The target is a GSKIP domain-containing protein from Deinococcus, with this sequence: MNVTRHFSDTRTPEGRVRFLLSSDRVQLRAEGKGWQHQSNHQSLEEAANFLAVVPNIPQRLYEQTLGDLEQQLAFAGAA

Its site is mostly helical. Target Leu44, Ala48, Ala52, Tyr62, Leu66, Leu69 and Leu73 supply nonpolar surface, interspersed with polar Asn49 and Gln59, basic Arg60, and acidic Glu45, Glu63 and Glu70. A loop contributes target Asn56, Ile57 and Pro58.

The binder is an antibody Fv that starts as: VH: QVQLVQSGAEVKKPGASVKVSCKAFGYTFTSYSIHWVRQAPGQGLEWVGWIYPFFGATNYAQKFQGRVTMTRDTSISTAYMELSRLRSDDTAVYYCARFDTENDAFDIWGQGTMVTVSS VL: DIQMTQSPSSVSASVGDRVTIACRASESVYDSLNWYQQRPGKAPQLLIYAASNLQSGVPSRFSGSGSGTDFTLTINSLQPEDFATYYCQQDYIPPFTFGGGTKLEIK

Predicted starting complex, target first:
């Protein structure tokens, strides 16, 4: 079962952002108090760029998410 | 010794474009967003937008959407802000600032770049 | 957009005085509220982050309080170097709006 896997899962007091990988797409799931968002993208870069303009995403959550993505990409490249 | 160093003052005519640079020293450039804030003479601070250098992701204030482009060159740790179709009311000092998630604030500011738009 | 309203717009005070500056957000920013000091001709400098945390190197006579929509910067026992303009700024969600500023002048 390799349809969907967590690539990155960021949690802060402000909310949660997940990037989920499947065979040919990236699912973005973001949520916090009083808001949520779900979308599909062709790449992590597209998803990260779209996350930048998701309404109501707290900046602290967004910044931590991008930092976590950067770390996860570095790990995956080394593996 | 963390710092941001900006390019020098610019004088432009209405309708032109300006591109301001902001070079980062002493930290991992790609891991912190760079925000641009401007201040017209004698006025307050106005947020223009930000770029996250690792991905190149951007967010612009609605007022500047369609006229501002923020880019970066990670090989030289430099962020850029380009503002097109300049008007006289774009005359301002333009600052770049690093957003630090540990402090949750703009902890490091560039020295500012004066952009003057006059006929 | 979250609007930030600062008051007063200016204050005249003497060295040694206590000054309080208010900042109000049009909707909750929780504790995502920063205070900056700007001296004439200089870039802004961070004083207080996350509503109440003192930035490294900032004198303890500065303090911040509040949460949600109402915030206060307090300067105890003003010094000559404190005469500057002060801005609040929310960093909860973009656009990261600033208050209109409070100019602190010597009486």

Binder residues are labelled heavy or light and numbered sequentially along each chain. Each round is compared with the parent sequence, the best design up to that point. All structures and binding outcomes here are computed predictions, and none comes from an assay.

The first round makes the heavy Y32S swap in CDR-H1, where the tyrosine has no lasting contact with the target. The swap is predicted to boost binding greatly and is kept. Heavy Ser32 only grazes target Glu63, but heavy Tyr52 gains packing against target Tyr62 and Glu63, while heavy Phe55 leaves target Leu69. Removing the bulky ring may let the neighbouring loop settle better.

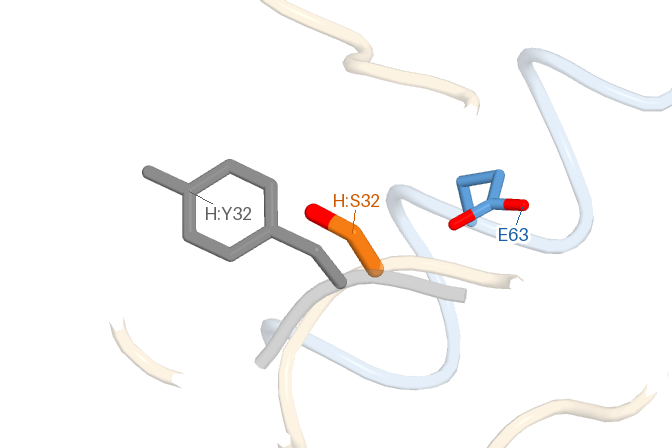
Heavy Y32S is shown with target Glu63, the old side chain in gray, the new one in orange and the target in blue. These views use one predicted model apiece and draw its polar contacts as dashes; some don't hold up in repeat predictions, and the text doesn't count them.

Round two tests heavy F55L in CDR-H2, replacing a ring that lies against target Leu44, Glu45, Ala48 and Leu66. This is expected to reduce affinity sharply. Leucine retains only target Glu45, and heavy Tyr52 loses target Tyr62. The smaller side chain probably cannot span the patch that the ring covers.

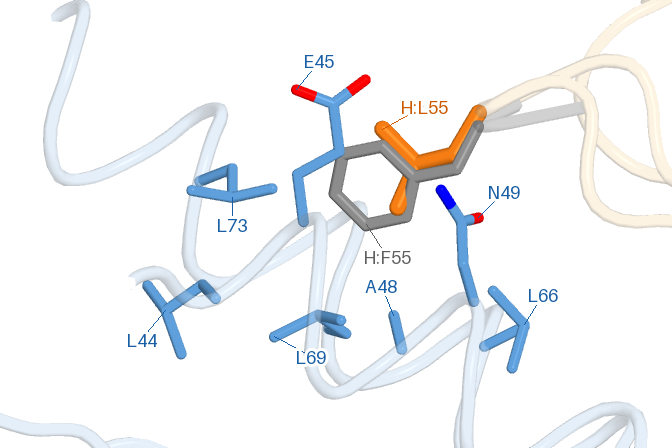
Heavy F55L appears among target Leu44, Glu45, Ala48 and Leu66.

Next, heavy F54R replaces the adjacent ring, which rests on target Glu70 and Leu73. Binding is predicted to diminish greatly. The arginine stays against target Glu70 and forms a salt bridge with it, but no longer reaches target Leu73. Heavy Ser31 also loses its hydrogen bond to target Glu70, and heavy Tyr52 leaves target Tyr62 and Glu63. The charge pair apparently does not repay these losses.

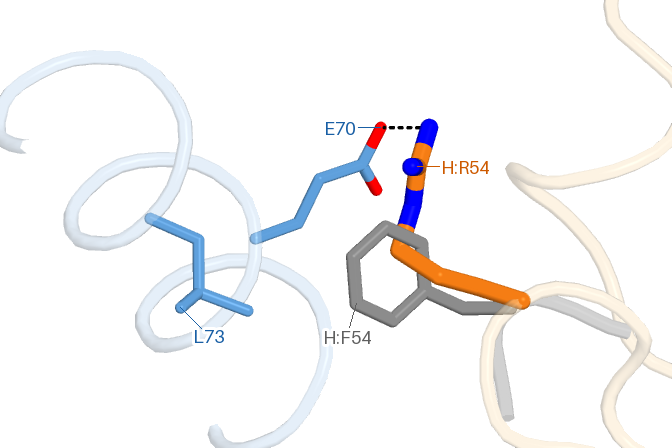
Heavy F54R is drawn with target Glu70 and Leu73.

In round four, light P94S changes a CDR-L3 proline that brushes target Ile57 and Gln59. A large reduction in affinity is expected. Serine skims only target Gln59, while heavy Phe55 gains target Leu69 and heavy Tyr52 loses target Tyr62. These modest shifts explain little, though proline's rigidity may help shape the loop.

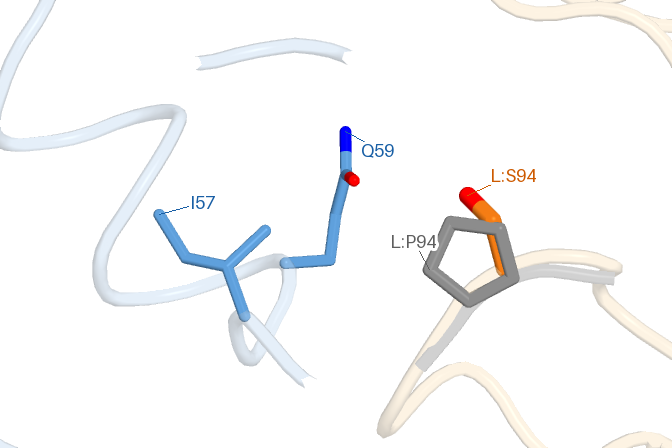
Light P94S is shown beside target Ile57 and Gln59.

Heavy A57R follows, at a CDR-H2 alanine that sits against target Asn49 and hydrogen-bonds to it through the backbone. The swap is predicted to diminish binding severely. The complex cannot be modelled reliably, so its contacts are unknown. Arginine may be too large for so close an approach.

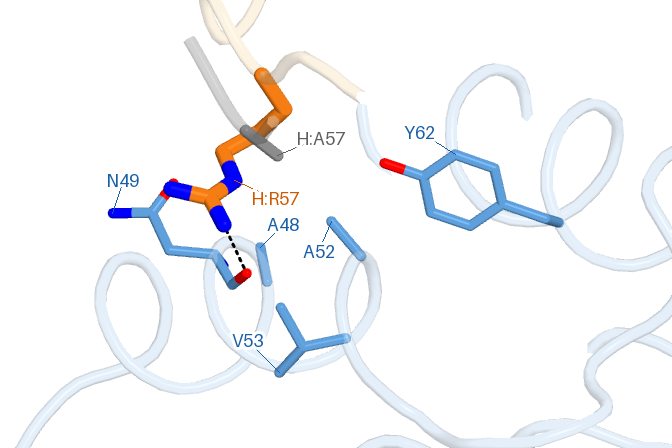
Heavy A57R appears with target Ala48, Asn49, Ala52, Val53 and Tyr62.

Round six tries heavy F55V, replacing the ring that covers target Leu44, Glu45, Ala48 and Leu66. It is expected to reduce affinity greatly. No dependable binding orientation emerges, and the short, branched valine plausibly leaves much of this surface uncovered.

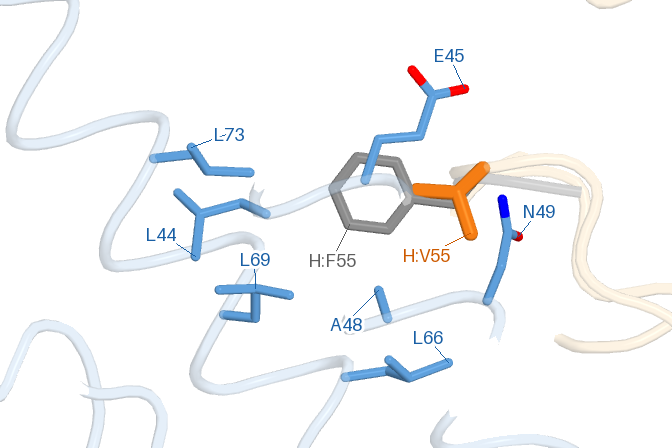
Heavy F55V is drawn near target Leu44, Glu45, Ala48 and Leu66.

Light Y92E alters a CDR-L3 tyrosine that leans on target Pro58 and shares a backbone-to-backbone hydrogen bond with target Gln59. The prediction is strongly diminished binding. The Fv's placement becomes uncertain, and a charged carboxylate is probably a poor substitute for an aromatic face against proline.

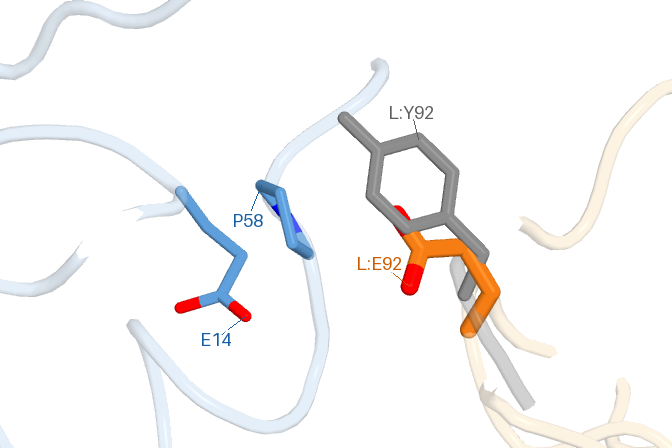
Light Y92E is shown with target Glu14 and Pro58.

Round eight applies heavy F99Y to a parent sequence that still carries only heavy Y32S. The original CDR-H3 ring contacts target Gln59 and Glu63. This swap is expected to enhance affinity and is retained. Tyrosine touches the same residues, so the contacts do not explain the gain. Its hydroxyl may suit the polar surroundings, although no new hydrogen bond appears.

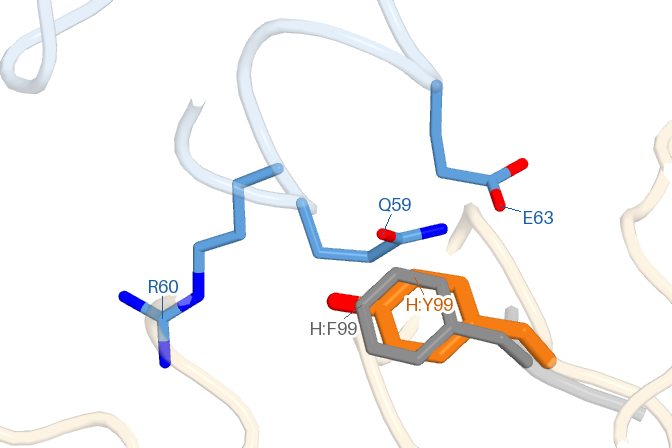
Heavy F99Y appears beside target Gln59, Arg60 and Glu63.

Round nine repeats heavy F55L in the updated parent sequence, where the ring still meets target Leu44, Glu45, Ala48 and Leu66. Binding is again predicted to diminish. Leucine keeps only target Glu45, and a hydrogen bond gained between heavy Thr30 and target Glu70 seems insufficient to offset the lost packing.

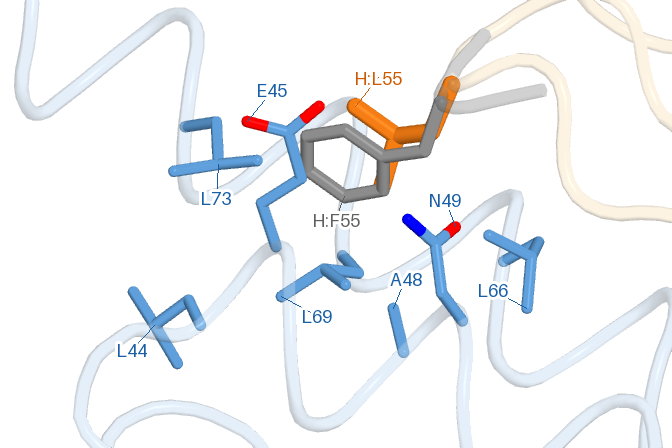
Heavy F55L is shown against target Leu44, Glu45, Ala48 and Leu66.

Round ten combines heavy Y52R in CDR-H2 with light D31Y in CDR-L1. Heavy Tyr52 lies across target Tyr62, Glu63 and Leu66, and light Asp31 forms a salt bridge with target Arg60. Together the swaps are expected to reduce affinity. Heavy Arg52 keeps target Leu66 and forms salt bridges with target Glu63 and Glu70, whereas light Tyr31 finds no stable partner. Heavy Phe55 gains target Leu73, but heavy Ser31 loses its bond to target Glu70 and light Ile93 leaves target Pro58. The losses may outweigh the new charge pairs, though neither swap can be blamed alone.

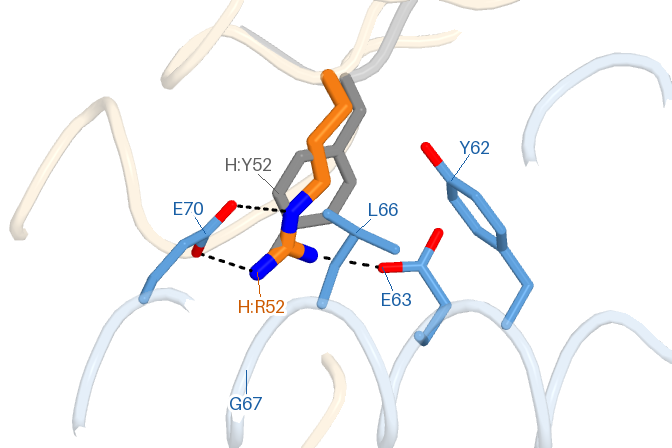
Heavy Y52R is drawn with target Tyr62, Glu63, Leu66 and Glu70.

Light S32A then replaces a CDR-L1 serine that hydrogen-bonds to target Arg60. Predicted binding is essentially unchanged, and the parent sequence stands. Alanine makes only glancing contact with target Arg60. The hydrogen bond seems dispensable, perhaps because light Asp31 and heavy Asp104 already pair with that arginine.

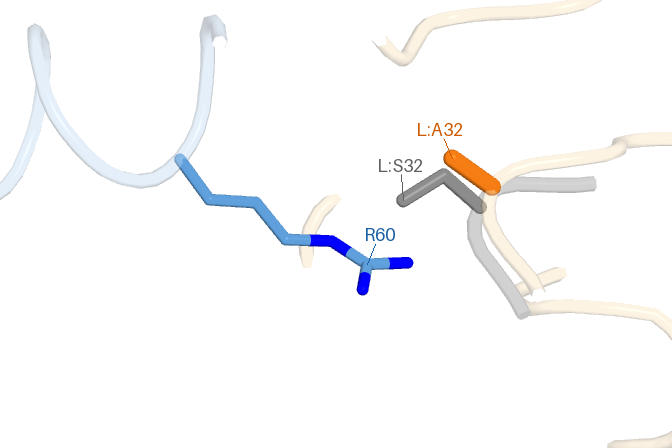
Light S32A appears next to target Arg60.

Round twelve pairs heavy S31Y with heavy F55R. The serine hydrogen-bonds to target Glu70, and the phenylalanine covers target Leu44, Glu45, Ala48 and Leu66. The pair is predicted to diminish binding drastically. No trustworthy model of the complex results. Either crowding near target Glu70 or a charge on the largely nonpolar patch could be responsible.

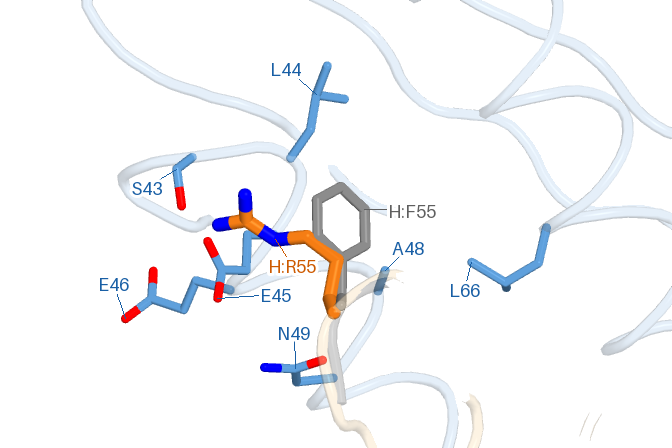
Heavy F55R, laid onto the pose of the parent sequence, is shown with target Leu44, Glu45, Ala48 and Leu66.

In round thirteen, heavy A57G accompanies heavy D100N. The alanine rests against target Asn49, while the CDR-H3 aspartate has no persistent target contact. Enhanced affinity is expected, and both swaps enter the parent sequence. The backbones of heavy Gly57 and heavy Phe55 now hydrogen-bond to target Asn49, and heavy Phe55 reaches target Leu73. Heavy Asn100 still lacks a steady partner on the target. Glycine may let CDR-H2 fit more closely, but removing the aspartate's charge could also contribute.

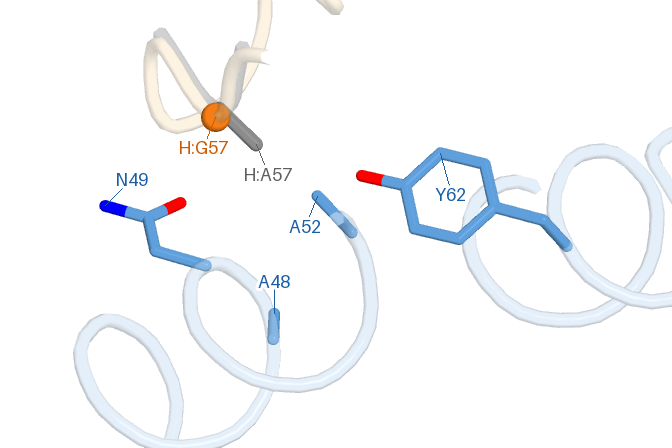
Heavy A57G is drawn with target Ala48, Asn49, Ala52 and Tyr62.

Heavy T30V and heavy F55I come next. The CDR-H1 threonine grazes target Glu70, while the phenylalanine now contacts target Glu45, Ala48 and Leu73 and bonds through its backbone to target Asn49. The combination is expected to reduce affinity steeply. Heavy Val30 still grazes target Glu70. Heavy Ile55 sits against target Ala48, Asn49 and Leu66 without the backbone bond, and light Ser32 loses its bond to target Arg60. Loss of the ring is the likelier cause given earlier rounds, although this round does not isolate it.

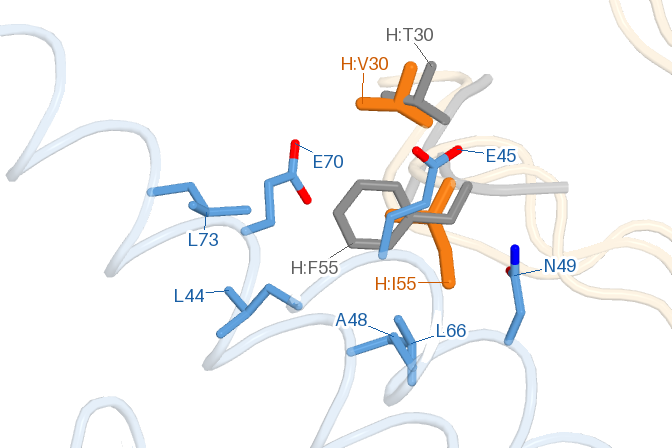
Heavy F55I and heavy T30V appear with target Glu45, Ala48, Asn49, Leu66, Glu70 and Leu73.

Round fifteen introduces heavy N103I and heavy F106L at CDR-H3 positions with no sustained target contact. These swaps are predicted to boost binding, and both are kept. Neither new residue engages the target steadily. Heavy Trp50 gains packing against target Gln59, while heavy Ser33 loses a hydrogen bond to it. An indirect change in loop shape is possible, but the contacts offer no clear explanation.

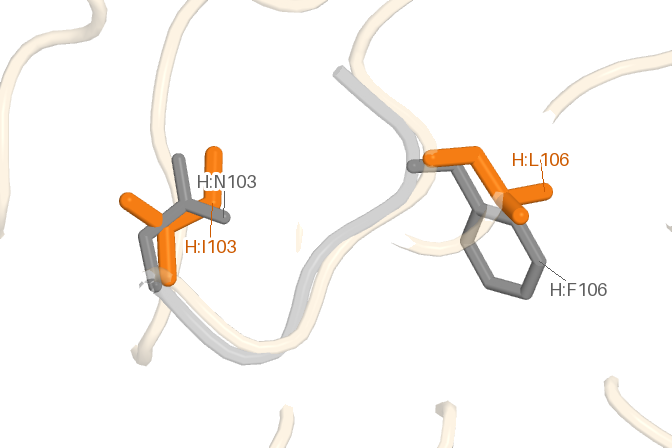
Heavy N103I and heavy F106L are shown with no target residue close enough to draw.

The best design carries heavy Y32S, A57G, F99Y, D100N, N103I and F106L, with the light chain unchanged. Its interface is modelled with confidence, and together the swaps are expected to enhance affinity greatly over the start. Its sequence is: VH: QVQLVQSGAEVKKPGASVKVSCKAFGYTFTSSSIHWVRQAPGQGLEWVGWIYPFFGGTNYAQKFQGRVTMTRDTSISTAYMELSRLRSDDTAVYYCARYNTEIDALDIWGQGTMVTVSS VL: DIQMTQSPSSVSASVGDRVTIACRASESVYDSLNWYQQRPGKAPQLLIYAASNLQSGVPSRFSGSGSGTDFTLTINSLQPEDFATYYCQQDYIPPFTFGGGTKLEIK

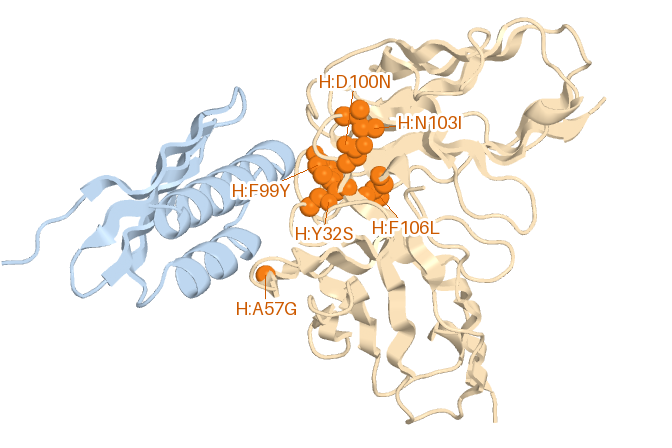
The whole final complex shows the target in pale blue and the binder in pale orange, with side chains that differ from the start as orange spheres.

For this target, the predictions favor an aromatic CDR-H2 over the helices: heavy Trp50 and Tyr52 around target Tyr62, heavy Phe54 on target Glu70 and Leu73, and heavy Phe55 on target Glu45 and Ala48. They also favor small residues at heavy 32 and at heavy 57, where the backbone meets target Asn49, along with heavy Tyr99 against target Gln59 and Glu63, and light Tyr92 against target Pro58. In the preferred model, heavy Ser31 and Ser33 hydrogen-bond to target Glu70 and Glu63 respectively, and acidic heavy Asp104 and light Asp31 pair with target Arg60, where the hydroxyl of light Ser32 appears optional. The predictions disfavor aliphatic replacements for heavy Phe55, glutamate at light 92, serine in place of light Pro94, and arginine at heavy 54 or 57. Arginine at heavy 52 or 55 also fares poorly, though it is tested only alongside other swaps. Overall, they favor keeping aromatic packing over trading it for salt bridges to the target's glutamates.